The target is 5-formyltetrahydrofolate cyclo-ligase from Clostridia, with this sequence: MKDELRSRMKKQRRALSKEMRERFSTQIQEHVWLLLENAKSVMLYADNFGEVQTAPLAEKLLQKGIGVYYPRVLGEGKMEAVRIAALSELAPGAMGILEPVGNEIARDADVIILPGLAFSKAGARLGFGAGYYDRFLENSCGRFVALAYSFQVVDEIPVQPHDIPVHMIVTENGVHDCKEAQE
The binder, a 93-residue minibinder, starts as: AKKKKKKIKKAVKKELDKMAKAVGSAEEVQKLRDEALRNIEMAIDNVFDAYGEEDSEEDEPTEEQEQELFESIEVRMNYFAMKLQEYLERLNQ

In silico complex, binder last:
């Protein structure tokens, strides 16, 4: 069941042209900005191929003096949030994703922006299977905000023990508060 | 897509080995090379995982997606070259 959903999501992402990905990412960035512009700290992700792009958000946040953090993998399912002052401080990491090279480490952030393969309206998330975000989010007091294309929002996702739901999903169509669907 | 992915990985491995050999056989050089190889191979896997299926030649990355991959590999190769240069500078201190 999860494997079929993963395959379907990969096919739909593959169909996105570079132009469409940039257009949808820009719309998503505009929608999510209202949640970020007054935060003290924001954790972003370094987008992988086909994911919603985040670099313009990082630049705007840095220009406003908001603390910007990126994940760095420590191994054994653990990761840490590391502050950057410029996107040039991201370098190739152990998981094939760009990671921060600095030493200003935090356990949490006011807003945590995260990716995924699929999301339900209730906030369930289908990730890449390693559990790094679920472990990081377990002790977080921040607001969990997913960035997703609208096609990645599905009716149901099988829930596992220790899966941490997101609070909001932002697509090219707008912001969805997952708390409303839980009622 | 499985055959093309293997070809790209083989070419990357060969180039990384060539770069490492040009610097030397020290344990630190080998660790840097292993780290770079692991990073680049995972990046290649991520592109093929994002855009294609391993068992289907019909699901090849588009020309546009391949260009994105090659640009990513270049960035990672340049990072490895930088780490090798830093190593050589430490030896001269």
């Amino acid at each position: 069941m999860k494997d079929e959903l993963r395959s379907r999501m990969k096919k739909q992402r593959r169909a996105l042209s570079k132009e469409m990905r940039e257009r949808f990412s820009t719309q998503i960035q505009e929608h999510v900005w209202l949640l970020l512009e007054n935060a003290k700290s924001v954790m972003l992700y370094a987008d992988n191929f086909g994911e919603v792009q985040t670099a313009p958000l990082a630049e705007k946040l840095l220009q406003k003096g908001i603390g910007v953090y990126y994940p760095r993998v420590l191994g054994e399912g653990k990761m840490e949030a590391v502050r950057i002052a410029a996107l040039s401080e991201l370098a190739p990491g152990a998981m094939g994703i760009l990671e921060p090279v600095g030493n200003e480490i935090a356990r949490d952030a006011d807003v945590i922006i995260l990716p995924g393969l699929a999301f339900s309206k209730a906030g369930a998330r289908l990730g890449f299977g390693a559990g790094y975000y679920d472990r990081f989010l377990e002790n977080s007091c921040g607001r969990f905000v997913a960035l997703a294309y609208s096609f990645q929002v599905v009716d149901e996702i099988p829930v596992q023990p220790h899966d941490i739901p997101v609070h909001m999903i932002v697509t090219e169509n707008g912001v969805h508060d997952c708390k409303e669907a839980q009622e | 897509a499985k055959k093309k992915k293997k070809k790209i990985k083989k070419a990357v491995k060969k180039e990384l080995d060539k770069m490492a050999k040009a610097v030397g056989s020290a344990e630190e050089v080998q660790k840097l090379r292993d780290e770079a190889l692991r990073n680049i191979e995972m990046a290649i896997d991520n592109v093929f995982d994002a855009y294609g299926e391993e068992d289907s030649e019909e699901d090849e990355p588009t020309e546009e997606q391949e260009q994105e991959l090659f640009e990513s590999i270049e960035v990672r190769m340049n990072y490895f070259a930088m780490k090798l240069q830093e190593y050589l500078e430490r030896l001269n201190q």
Nothing here was measured in a laboratory: the structures and the binding outcomes are all computed predictions.

The first mutant is M42Q/A43E/R76L. In the starting design, M42 and A43 sit on helix 2, where M42 packs against the target's M95 and A43 lies lightly near F49 and G96. R76, on helix 3, rests on P92 and hydrogen-bonds through its side chain to the backbone of G96. Effect on target engagement: predicted to be reduced relative to the working design, which stays unchanged. The model cannot place this mutant reliably, so there are no new contacts to read. One possible reason is that E43 brings a charge close to F49's aromatic ring, but the three changes are not separated.

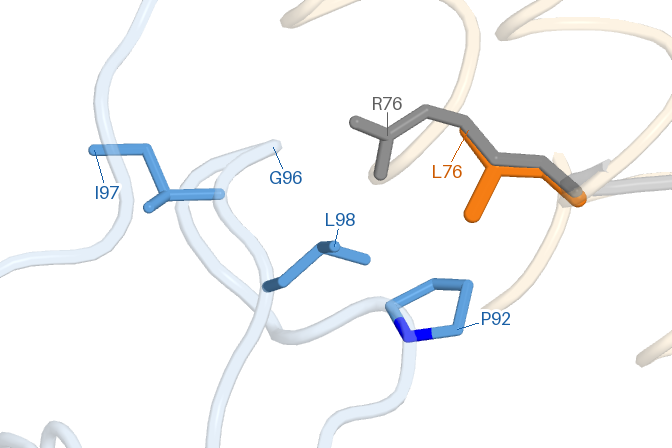
R76L, with the old side chain in gray, the new one in orange and the target's P92, G96, I97 and L98 in blue, laid onto the earlier design's pose. Throughout, dashed lines are the polar contacts of just the one model drawn; the description keeps to bonds found in a majority of the models.

Next comes a single change, Y51->N, near the end of helix 2. Y51 packs on the target's R14, F49 and G50, its side chain hydrogen-bonds to G50's backbone, and its own backbone bonds to R14. With Y51->N, the binder is expected to bind less tightly, and Y51 is kept. The mutant's pose is too uncertain to show contacts. Asparagine is polar but much smaller and has no ring, so it probably cannot cover the same surface.

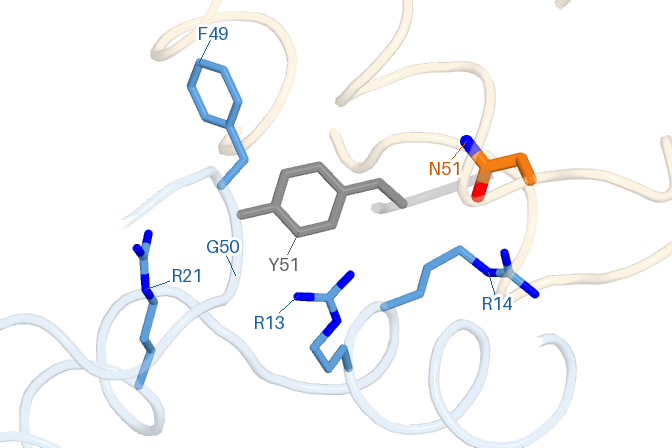
Y51N beside the target's R13, R14, R21, F49 and G50, laid onto the earlier design's pose.

The third mutant is R38F/E64Q/L69I. R38, on helix 2, has no steady contact with the target. On helix 3, the side chain of E64 hydrogen-bonds to the backbone of K18, and L69 only grazes F49. Entry note: this variant is predicted to bind the target less tightly than the working design, so none of its changes is carried forward. Again the pose is unreliable. Glutamine lacks glutamate's negative charge, which may matter beside the positive K18, though the other two changes could also contribute.

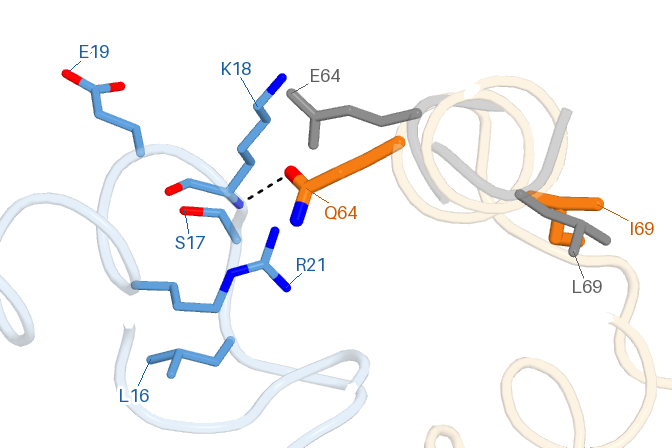
E64Q and L69I near the target's L16, S17, K18, E19 and R21.

M42Y/E64D/R76W revisits three positions, with M42 still on M95, E64 still bonded to K18's backbone, and R76 still on P92 and bonded to G96's backbone. The thing to know about this combination is that it is predicted to weaken the interaction with the target, and the working design stands. No dependable new contacts emerge. Tyrosine and tryptophan are bulky, so crowding is a plausible cause, but the shorter D64 cannot be ruled out.

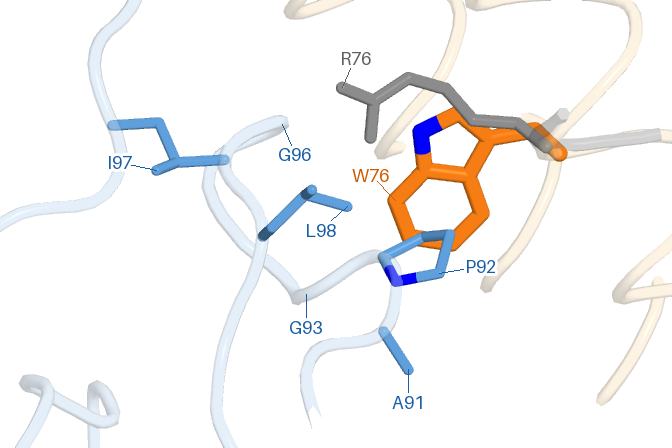
R76W with the target's A91, P92, G93, G96, I97 and L98, laid onto the earlier design's pose.

R38Q/E53D pairs helix 2 with the loop that follows it. R38 has no steady partner, while E53 brushes the target's S7 and R14. Effect on target engagement: predicted to be improved, and both changes enter the working design. Q38 now lightly meets A94, while D53 has no steady contact. Nearby, D49 gains a backbone hydrogen bond to K10, and Y51 also packs on R13. These shifts are suggestive, but the contacts do not show which change is responsible.

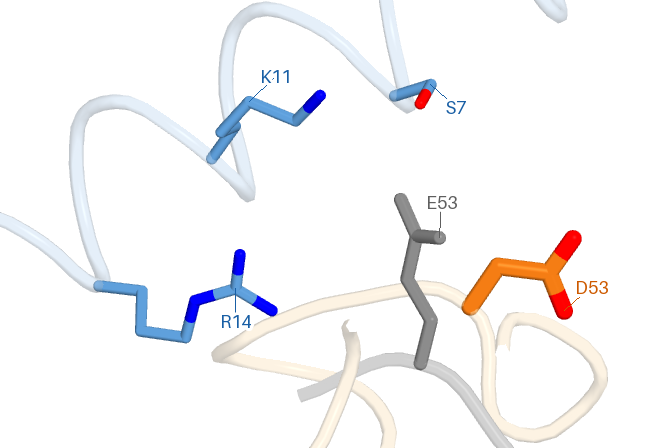
E53D near the target's S7, K11 and R14.

E60->I tests a loop residue that just reaches the target's R14. With E60->I, the binder is expected to bind about as tightly as before, and E60 is retained. I60 touches R14 just as lightly, while E64 loses its packing on K18 but keeps its hydrogen bond there. E60 contributes little contact in this design, so there is probably little to lose by replacing it.

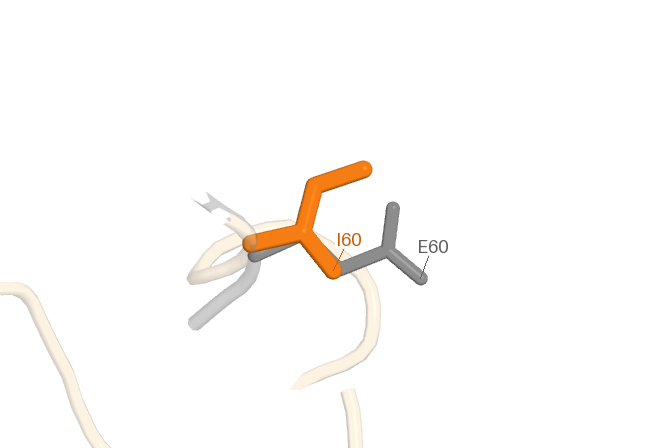
E60I, with no target residue close enough to be drawn.

Y51->H returns to the tyrosine on helix 2, which now packs on R13, R14, F49 and G50, with its side chain still bonded to G50's backbone. Entry note: this variant is predicted to bind far less tightly than the working design, so Y51 stays. The model gives no trustworthy pose for it. Histidine is aromatic but smaller than tyrosine and can carry a positive charge, a likely handicap beside two arginines.

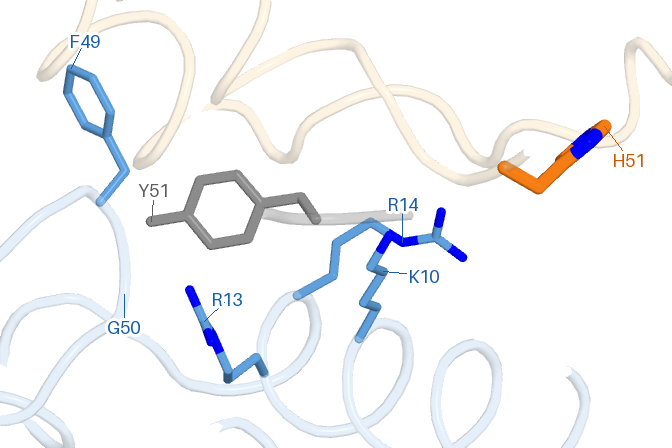
Y51H with the target's K10, R13, R14, F49 and G50, laid onto the earlier design's pose.

N39D/E64L/E68K changes three contact residues. On helix 2, N39 packs on P92 and G93 and its side chain bonds to G93's backbone. On helix 3, E64 meets K18 by packing and a backbone-directed bond, and E68 forms a salt bridge with R21 while packing on F49. The thing to know about this trio is that it is predicted to weaken the interaction severely, and all three original residues remain. Its contacts cannot be resolved. K68 would place a positive charge where E68 pairs with R21, a likely source of repulsion, though its share of the loss is unknown.

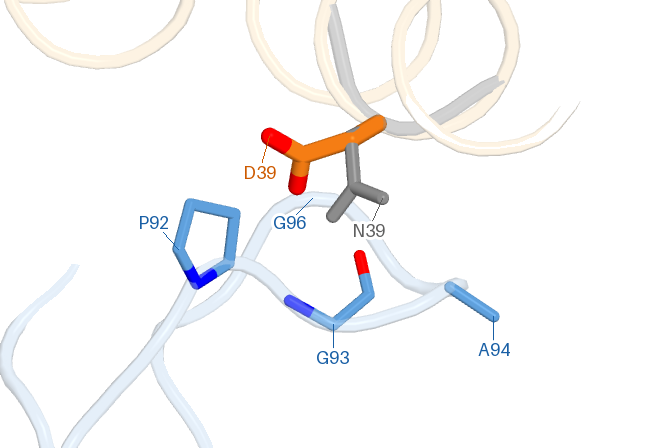
N39D near the target's P92, G93, A94 and G96, laid onto the earlier design's pose.

D49S/A50W alters neighbors on helix 2. D49 forms a salt bridge with K10 as well as a backbone hydrogen bond to it, and A50 packs on F49. Effect on target engagement: predicted to be comparable to the working design, which is kept. S49 loses steady contact, whereas W50 packs on R13, E51 and F128. Y51 gives up G50, and E64 gives up its packing on K18. Tryptophan's large surface may offset the lost charge pairing, but neither change is tested alone.

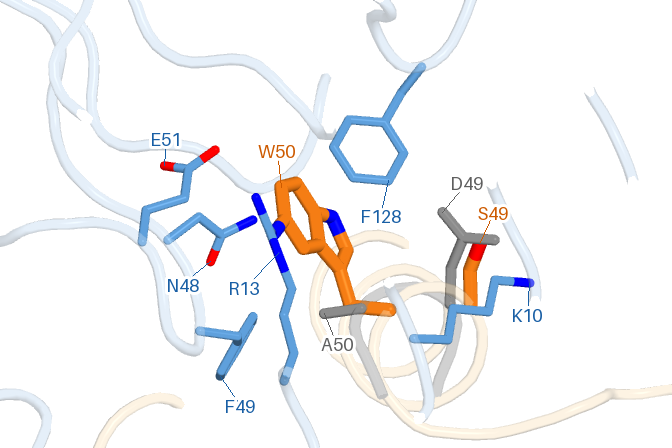
D49S and A50W with the target's K10, R13, N48, F49, E51 and F128.

D59->Y sits in the loop before helix 3, where D59 only skims the target's R14. With D59->Y, the binder is expected to bind more tightly, so Y59 joins the working design. Y59 packs firmly on R14, although Y51 no longer packs on R13. Tyrosine's broad ring can lie against arginine's long side chain, which probably explains the gain.

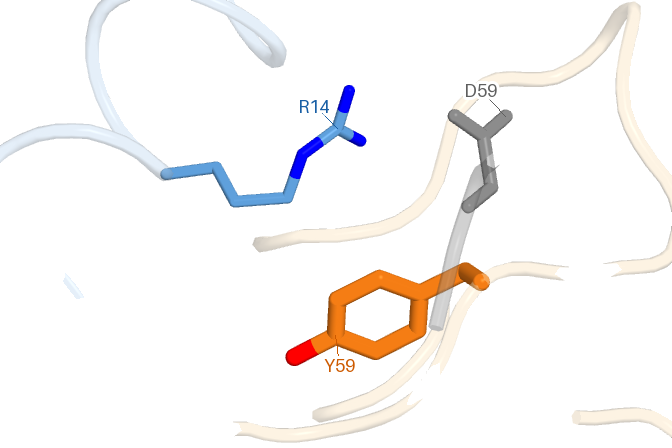
D59Y beside the target's R14.

E54R/R76I joins a loop residue with no steady target contact to R76, which still packs on P92 and bonds to G96's backbone. Entry note: this variant is predicted to bind much less tightly than the working design, so neither change is adopted. The pose is unreliable. R54 adds positive charge to a loop near a basic part of the target, which may hurt, but the effect of I76 is not isolated.

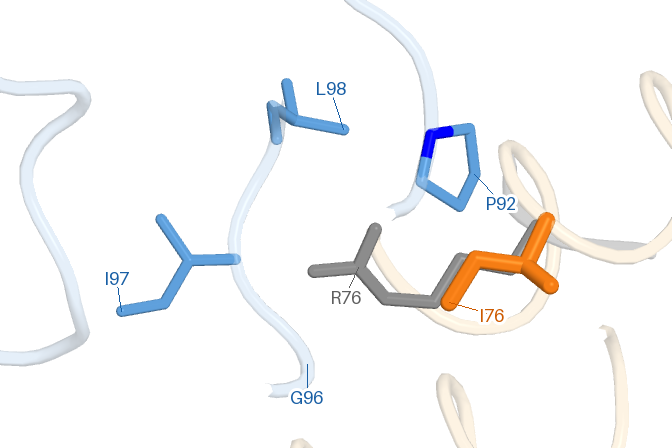
R76I near the target's P92, G96, I97 and L98, laid onto the earlier design's pose.

A50T/Y79D touches both helices: A50 packs on F49 from helix 2, and Y79 packs on A91 and P92 from helix 3. The thing to know about this pair is that it is predicted to weaken the interaction greatly, leaving the working design as it was. No firm contacts can be assigned. D79 replaces an aromatic ring with a small charged group beside nonpolar A91 and P92, a probable mismatch, though T50 may contribute.

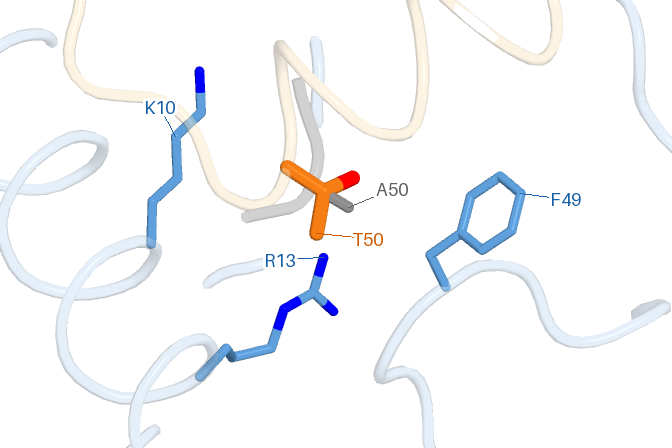
A50T with the target's K10, R13 and F49.

V47F/G52V/R76V spans helix 2, the following loop and helix 3. V47 packs on F49, G52 grazes K10 and R14, and R76 holds P92 and G96's backbone. Effect on target engagement: predicted to be greatly improved, and all three changes are carried forward. F47 still packs on F49, V52 makes a backbone hydrogen bond to K10, and V76 keeps P92 but loses the bond to G96. N39 also packs on G93, and Y51 trades G50 for R13. The larger aromatic surface of F47 against F49 may help, but the gain belongs to the combination.

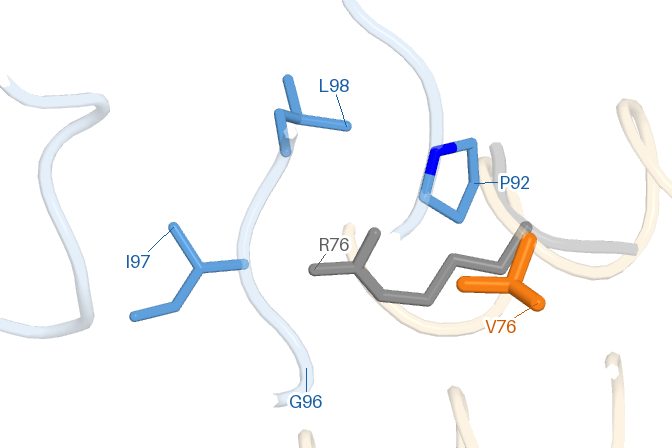
R76V with the target's P92, G96, I97 and L98.

N46->A is a single change on helix 2. N46 packs on N48 and F49, and its side chain hydrogen-bonds to M95's backbone. With N46->A, the binder is expected to bind far less tightly, so N46 is kept. A46 retains only the F49 contact. E60 gains a salt bridge with R14 and Q65 packs there too, while Y59 lets go of it. Alanine cannot replace asparagine's side-chain hydrogen bond, and the new contacts apparently do not compensate.

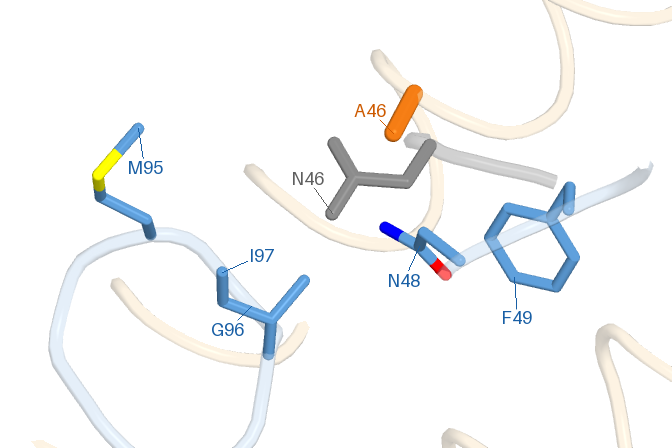
N46A near the target's N48, F49, M95, G96 and I97.

K4L/N39S/S56D combines helix 1, helix 2 and the loop before helix 3. K4 and S56 have no steady target contact, while N39 packs on P92 and G93 and bonds to A94's backbone. Entry note: this variant is predicted to bind more tightly than the working design, and all three changes are accepted. S39 bonds to G93's backbone instead, D56 forms a salt bridge with R14, and Q38 packs on A94. L4 still touches nothing steadily, and Y51 loses R13. The new charge pairing at D56 is a plausible contributor, not an isolated cause.

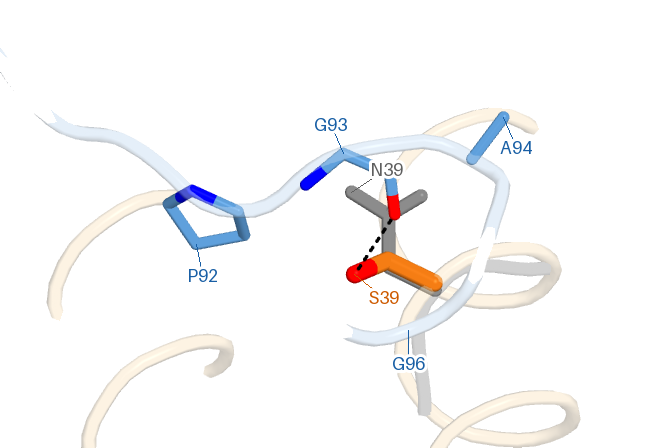
N39S with the target's P92, G93, A94 and G96.

This last mutant is the overall best, predicted to bind far more tightly than the starting design: AKKLKKKIKKAVKKELDKMAKAVGSAEEVQKLRDEALQSIEMAIDNFFDAYVDEDDEEYEPTEEQEQELFESIEVVMNYFAMKLQEYLERLNQ

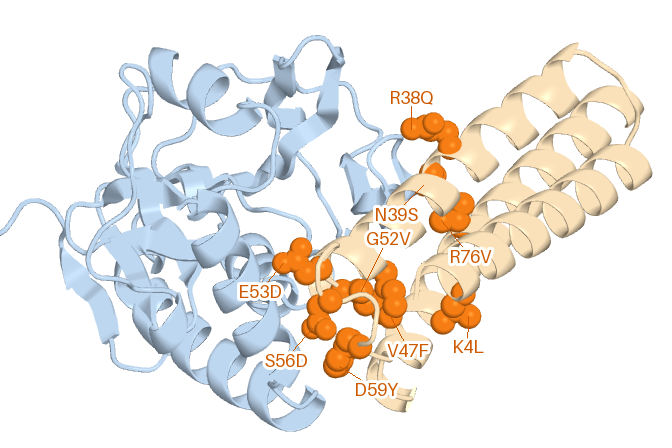
The whole final complex, with the target in pale blue, the binder in pale orange and the side chains that differ from the start as orange spheres.

Taken together, the predictions favor a binder that matches two kinds of surface. Along the target's basic stretch, K10, R14, K18 and R21, they favor acidic partners such as D49, D56, E64 and E68, with tyrosines at 51 and 59 lying against R14. Y51 is the firmer lesson, since both single replacements lose; Y59 also gains on its own. Around F49, F47 and a small A50 suit the final design, though W50 is tolerated alongside S49.

N46 deserves protection: its single change to alanine is costly, and its side chain reaches M95's backbone. Near P92, Y79 offers an aromatic surface, and V76 works within a winning combination. L, W and I at 76 appear only in losing combinations, so the contacts do not establish why valine fares better. At 39, a small polar serine is compatible with a gain, while aspartate appears only in a losing trio. M42 is also best kept for now, with the same doubt about its replacements.

What to avoid, then, is shrinking Y51, removing N46's polar side chain, or, more tentatively, putting positive charge opposite R21 or negative charge beside A91 and P92.